# A nanobody against an eL8/eL30/eS12/Gadd45 domain protein

The nanobody in this study covered a surface made of a helix, an adjoining strand and part of another helix, with charged side chains around a tryptophan. That surface belongs to a ribosomal protein eL8/eL30/eS12/Gadd45 domain-containing protein from a Syntrophomonadaceae bacterium. All structures and binding outcomes here were computed, and none was measured.

Target sequence: MGNHTAEKWRALLGFGFRSGKVITGTEATRSLLKKGQARLVWLAENASPRTQREFTQVCEENGVDWIVFSKKEILGLCTGQSPRAVLAIIDHQLARAILRVIRPDMPGK

Starting nanobody: QVQLQESGGGLVQPGGSLRLSCAASGTNLSSSSSGWYRQAPGKERELVASINADGKPVYAESVEGRFTISRDNVKNTLYLQMNSLKPEDTAMYYCRDSRTQSWGQGTQVTVSS

Computed backbone of the complex, before any changes:
Amino acid sequence: MGNHTAEKWRALLGFGFRSGKVITGTEATRSLLKKGQARLVWLAENASPRTQREFTQVCEENGVDWIVFSKKEILGLCTGQSPRAVLAIIDHQLARAILRVIRPDMPGK
Amino acid sequence: QVQLQESGGGLVQPGGSLRLSCAASGTNLSSSSSGWYRQAPGKERELVASINADGKPVYAESVEGRFTISRDNVKNTLYLQMNSLKPEDTAMYYCRDSRTQSWGQGTQVTVSS
């Protein structure tokens, strides 16, 4: 990931939160997953192992993509909140935009 | 048609190792998450390990440090390296593709002296 990629995902996350397309928190994300409203679940790299296992399992049960990216402190800063271990992206276009930025076609795999 | 074919199960003594494979056709495992689940008699099926499209793994607490999930995107095959096996690991192991919500038929792992 280059510096330019880091700027893009932070901007997308901040915009998404201000426009109501990103919902933060474990309870809200769990509810959205059960309702079929989550398009992408974002887990912080330093979320607790229990949190990562729970949401991975729930995402897989509901056919929802998930990523593990950045730290909860940074995710909190991007949304103007305290550290956030779990986010839900509920807008399809935003989820796709985030994935394009985070999942570039990288040489050297 | 999606097919997930598990292999590599068997009978092994405690402390032994096995490597499970799941060859996929009709789906691309790298396009979403895929994982290994297990079910012992009388128990609910439980997640053992999952790996997402980016290659990030997550493990059940009971297997962390002993099992390693990996995916070969060229061969479209998912693996589970199982080390330091215990009797508690005895179960039918299933491969799952999250995008298609498809399951394999399972491969039996039995850890017994």

Residues are numbered sequentially along each chain, rather than by an antibody convention. In the starting model, the binder's Ser33, Tyr37, Ser50 and Arg96 hydrogen-bonded to target Glu60, while its Ser33, Asn52 and Val58 lay against target Trp66. Salt bridges joined binder Asp54 to target Arg103, and binder Glu61 and Glu64 to target Arg53. Each mutant was made from the best design so far and compared with it.

## Mutant 1: R96D

R96D caused a large predicted loss of affinity. Arg96, in the binder's CDR3, had hydrogen-bonded to the backbone of target Glu60, whereas the mutant could not be placed reliably on the target. Aspartate probably could not supply that bond, and it would bring negative charge toward an acidic patch.

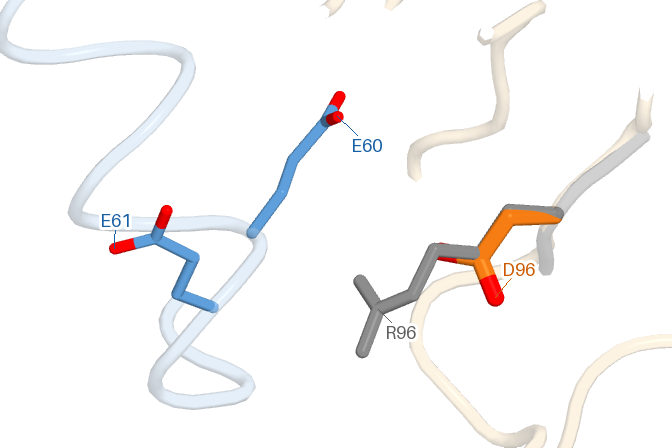
R96D is overlaid on the earlier pose near target Glu60 and Glu61, with the old side chain gray, the new one orange and target residues blue. These views use one predicted model apiece and draw its polar contacts as dashes; the text goes by what most predictions agree on, which may be fewer bonds.

## Mutant 2: D54Y

Predicted affinity decreased with D54Y in CDR2. The aspartate had paired with target Arg103, but the tyrosine rested against target Pro104 instead. New packing elsewhere, including binder Tyr37 against target Gln57, apparently did not compensate.

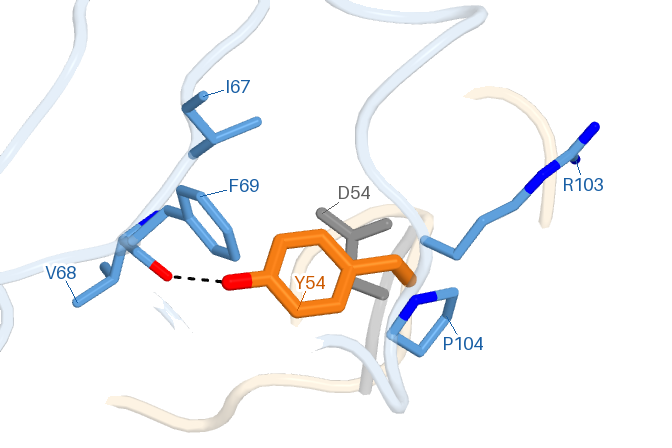
D54Y is shown with target Arg103 and Pro104.

## Mutant 3: S33P and S50R

Together, S33P and S50R brought a large predicted loss. Both serines, in CDR1 and CDR2 respectively, had hydrogen-bonded to target Glu60, and Ser33 also to target Trp66. The mutant had no dependable binding arrangement. Proline cannot donate a hydrogen bond and arginine may have been too bulky, but their effects could not be separated.

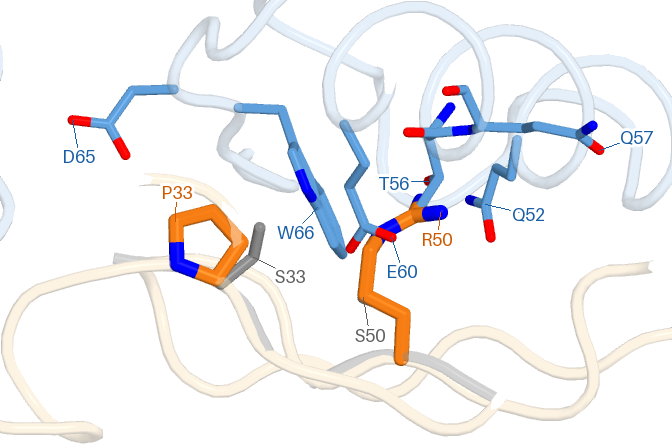
S33P and S50R are overlaid on the earlier pose near target Glu60 and Trp66.

## Mutant 4: D54F and V58I

D54F with V58I left predicted affinity about the same. Phe54 exchanged the salt bridge for packing against target Ile67, Ile102 and Arg103. Ile58, also in CDR2, kept valine's contacts with target Arg53 and Trp66 and added Gln52 and Thr56. Nonpolar contact may have offset the missing charge pair. The starting nanobody remained the best design so far.

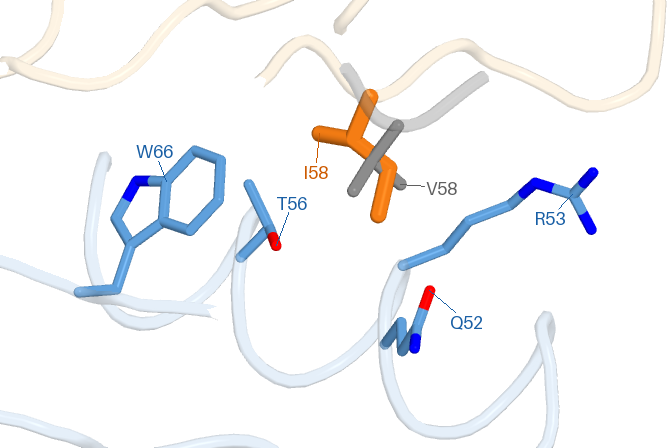
V58I is shown with target Gln52, Arg53, Thr56 and Trp66.

## Mutant 5: S50V and A53E

Predicted affinity fell sharply with S50V and A53E, and the mutant's position on the target was uncertain. Valine removed the hydroxyl that had bonded to target Glu60. Glutamate replaced a CDR2 alanine that had only grazed target Arg103. Either change could have been responsible.

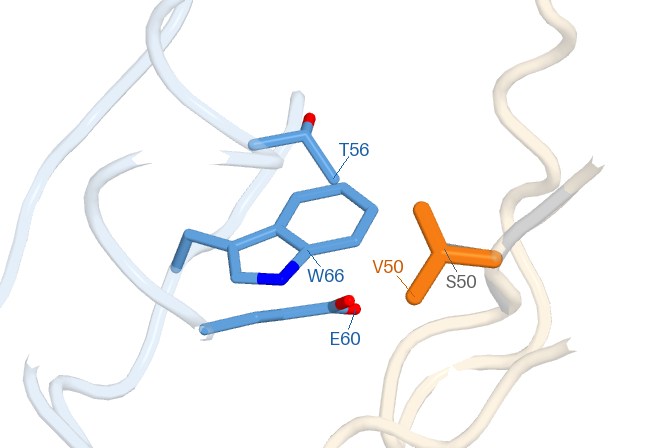
S50V is overlaid on the earlier pose beside target Thr56, Glu60 and Trp66.

## Mutant 6: D54E and Q101K

D54E with Q101K gave a predicted gain, and this mutant became the best design so far. Glu54 preserved the packing and salt bridge with target Arg103. Lys101 in CDR3 brushed target Asn62 and Gly63, much as glutamine had. Binder Ser50 now also packed against target Glu60, and binder Ser98 hydrogen-bonded to it. Glutamate's longer reach or lysine's charge near the acidic patch might have helped.

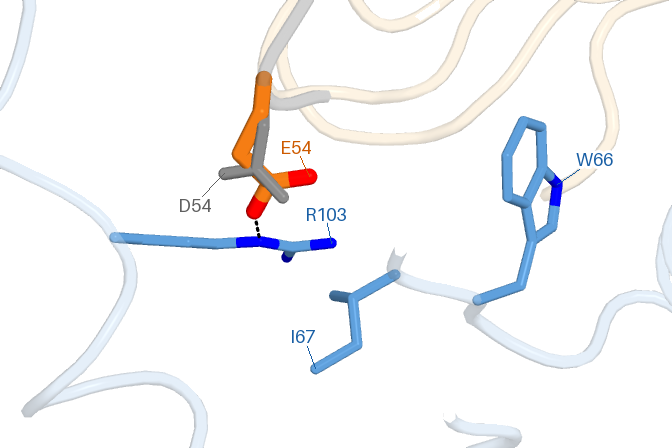
D54E is shown with target Trp66, Ile67 and Arg103.

## Mutant 7: A53S and E54D

A53S and E54D produced a large predicted loss. Ala53 had by now been packing against target Arg103, which serine scarcely reached. Asp54 still touched that arginine but formed no salt bridge. Since aspartate had made the bridge in the starting design, its shorter length alone was an incomplete explanation.

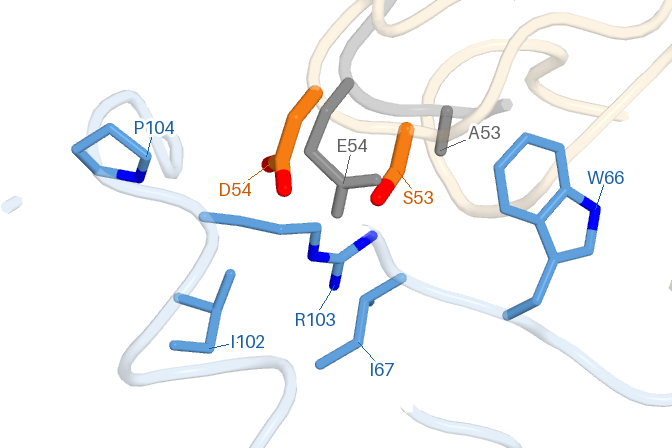
A53S and E54D are shown near target Ile102, Arg103 and Pro104.

## Mutant 8: S33Y

S33Y alone decreased predicted affinity greatly. The serine had hydrogen-bonded to both Glu60 and Trp66 of the target, and with tyrosine no reliable complex emerged. Tyrosine also has a hydroxyl, but its ring was probably too large for this site.

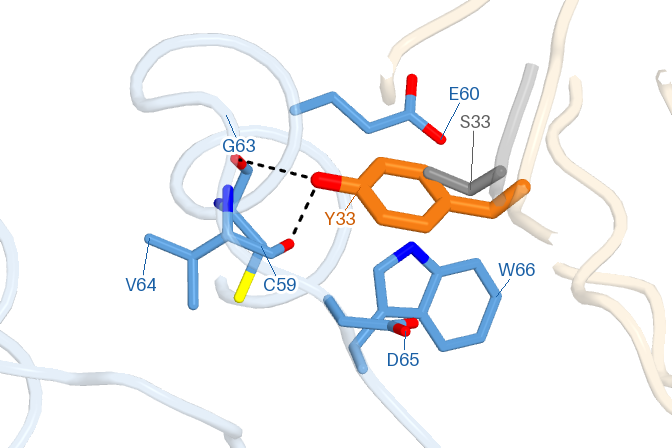
S33Y is shown with target Glu60, Asp65 and Trp66.

## Mutant 9: S50K and S98Y

A large predicted loss followed S50K and S98Y. Both serines had hydrogen-bonded to target Glu60, and without them the binding geometry was unresolved. Lysine could in principle pair with glutamate, but crowding by either new side chain may have outweighed that attraction.

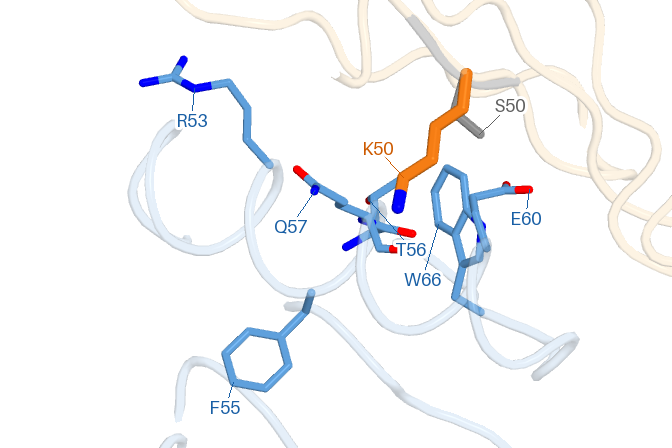
S50K is overlaid on the earlier pose near target Thr56, Glu60 and Trp66.

## Mutant 10: E54G and V58A

Predicted affinity was essentially unchanged by E54G and V58A, which were not kept. Gly54 gave up the salt bridge, and Ala58 lost target Arg53 while retaining Thr56 and Trp66. Binder Ser33 lost its contacts with target Trp66, and binder Ser50 its bond to target Glu60. New packing, of binder Leu47 against Glu60 and binder Lys56 against Trp66, may have compensated.

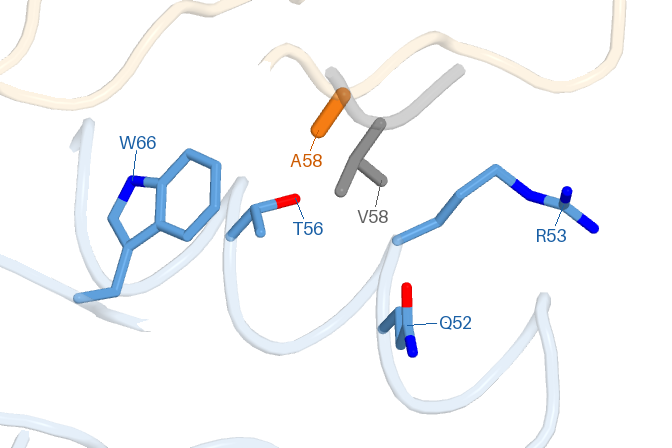
V58A is shown with target Arg53, Thr56 and Trp66.

## Mutant 11: E54Q

E54Q made little difference to predicted affinity and was not carried forward. The neutral glutamine lay against target Pro104 instead of pairing with Arg103. This suggested that the salt bridge was dispensable here, and that its removal might not fully explain the result with D54Y.

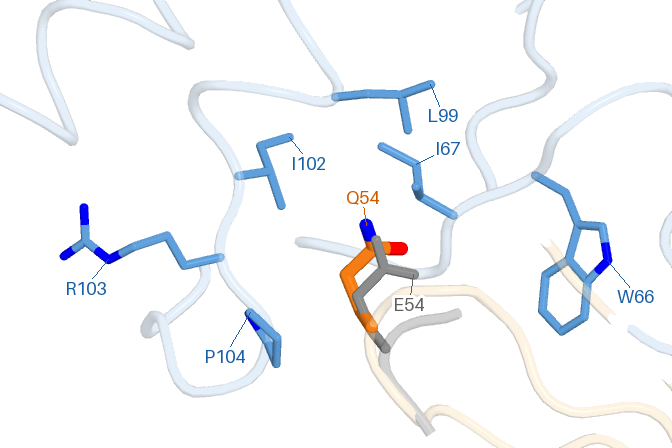
E54Q is shown with target Arg103 and Pro104.

## Mutant 12: V58L

V58L led to a predicted loss. Leucine kept target Arg53 and Thr56 and reached Gln52, but no longer touched Trp66. Valine, isoleucine and alanine had all contacted that tryptophan, so leucine's shape may have suited the site less well.

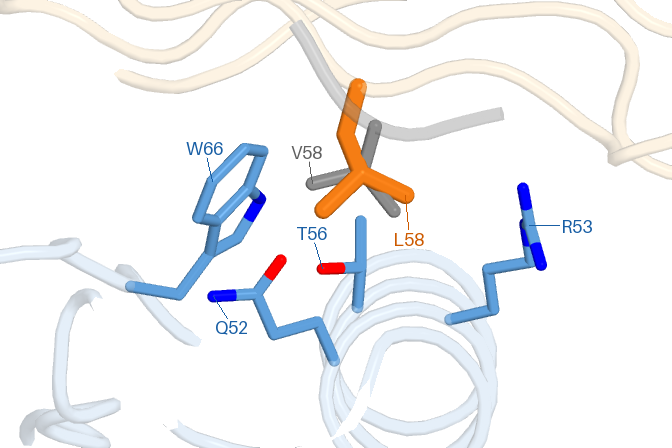
V58L is shown with target Gln52, Arg53, Thr56 and Trp66.

## Mutant 13: K101G

With K101G, predicted affinity decreased. Lysine had only skimmed target Asn62 and Gly63, and glycine made no lasting contact. Binder Ser33 also lost its hydrogen bond to target Trp66, although mutant 10 had tolerated that. Lost positive charge or a more flexible CDR3 may have contributed.

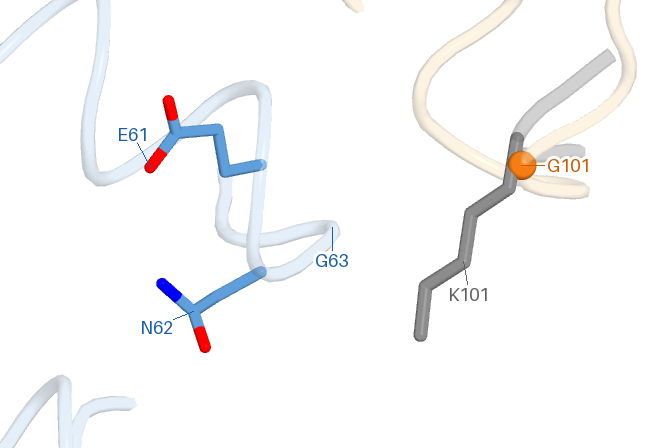
K101G is shown near target Glu61, Asn62 and Gly63.

## Mutant 14: S34G and N52I

S34G with N52I caused a steep predicted loss, leaving no trustworthy model of the complex. Ser34 in CDR1 had hardly touched target Glu60, whereas Asn52 in CDR2 had packed against target Trp66 and hydrogen-bonded to its backbone. Isoleucine's side chain cannot make that bond, though glycine might also have loosened CDR1.

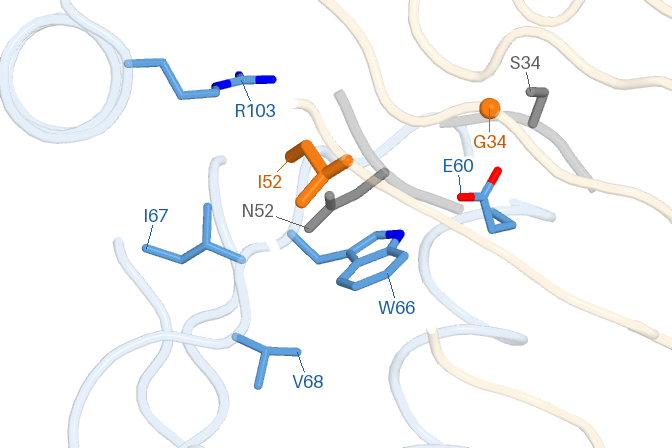
S34G and N52I are shown near target Glu60, Trp66 and Val68.

## Mutant 15: S50N and I51L

Predicted affinity dropped markedly with S50N and I51L. Asn50 kept the hydrogen bond and packing with target Glu60 and added Thr56 and Trp66, while binder Arg96 gained a salt bridge to Glu60. Leu51 lost isoleucine's marginal contact with Trp66. These contacts did not explain the outcome.

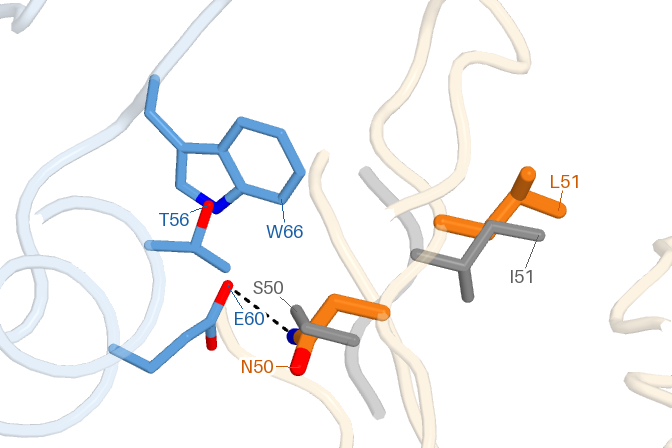
S50N and I51L are shown with target Thr56, Glu60 and Trp66.

## Mutant 16: S33G and S50F

S33G and S50F resulted in a large predicted loss, with no well-defined placement on the target. Both hydroxyls that had bonded to target Glu60 were gone. A phenyl ring beside that carboxylate would probably be unfavorable, though its effect was not isolated.

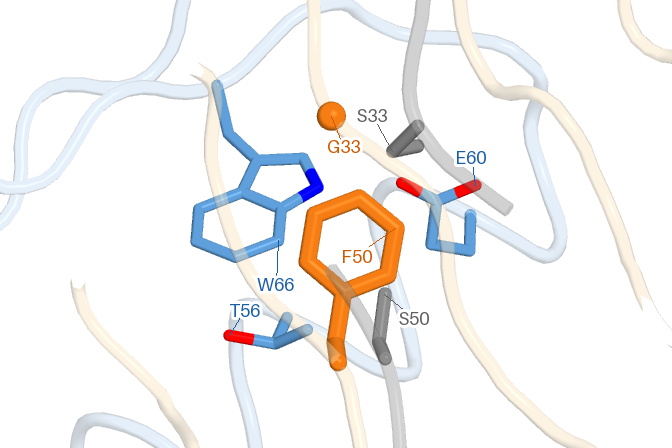
S33G and S50F are shown with target Thr56, Glu60 and Trp66.

## Mutant 17: S31T and S34N

Predicted affinity increased with S31T and S34N in CDR1, and both were carried forward. Thr31 lost serine's faint contact with target Arg103, and Asn34 remained barely within reach of target Glu60. Binder Ser50 and Ser98 even lost their hydrogen bonds to Glu60. The contacts did not account for the gain, which might have reflected the loop's conformation.

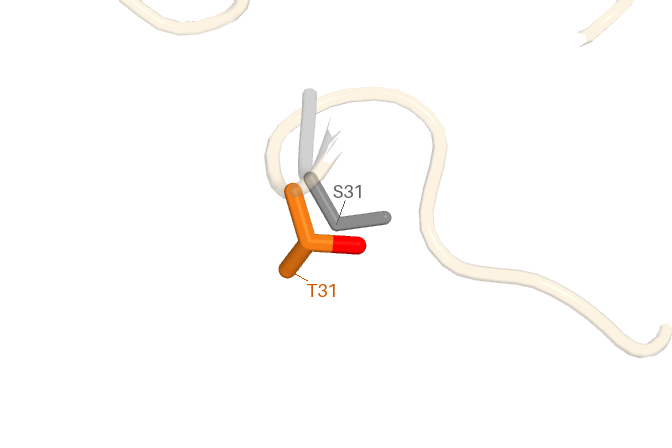
S31T is shown, with no target residue close enough to be drawn.

## Mutant 18: K56Y

K56Y in CDR2 gave a predicted gain and was kept. Lysine had packed against target Val68. Tyrosine retained that contact and added a hydrogen bond to target Gln52, probably because it combines a nonpolar ring with a polar tip.

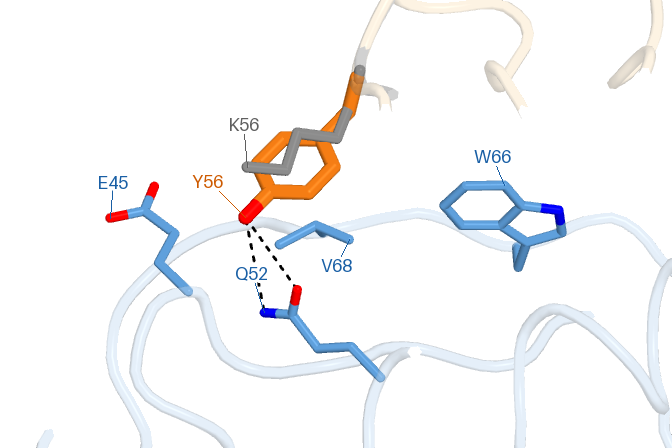
K56Y is shown with target Glu45, Gln52, Trp66 and Val68.

## What this target wants from a binder

Mutant 18 was the best design overall, carrying S31T, S34N, D54E, K56Y and Q101K. It had a confidently modelled interface and a large predicted gain over the starting nanobody.

Final nanobody: QVQLQESGGGLVQPGGSLRLSCAASGTNLSTSSNGWYRQAPGKERELVASINAEGYPVYAESVEGRFTISRDNVKNTLYLQMNSLKPEDTAMYYCRDSRTKSWGQGTQVTVSS

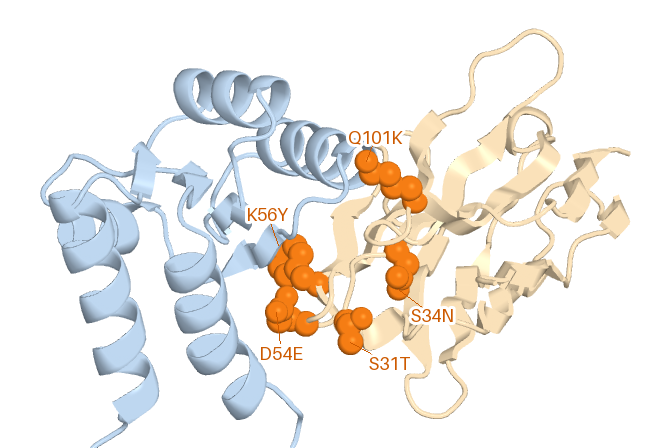
The final complex is shown with the target pale blue, the binder pale orange and the substituted side chains as orange spheres.

The predictions favored an interface centered on target Glu60 and Trp66. On the binder, this meant small serines at 33 and 50, Asn52 bonding to the Trp66 backbone, and Arg96 and Ser98 bonding to the Glu60 backbone. The evidence for positions 50, 52 and 98 came only from paired substitutions.

Around this center, the predictions favored a tyrosine at binder position 56, spanning target Val68 and Gln52, and a compact nonpolar residue at 58 that touched Trp66. Lysine was preferred to glycine at 101, and Thr31 and Asn34 were favored as a pair. Glu54 paired with target Arg103, but glutamine served about as well.

The changes to avoid, according to the predictions, were aspartate at 96, tyrosine at 33 or 54, and leucine at 58. Every mutant that replaced Ser50 also fared much worse, even the one that made additional contacts.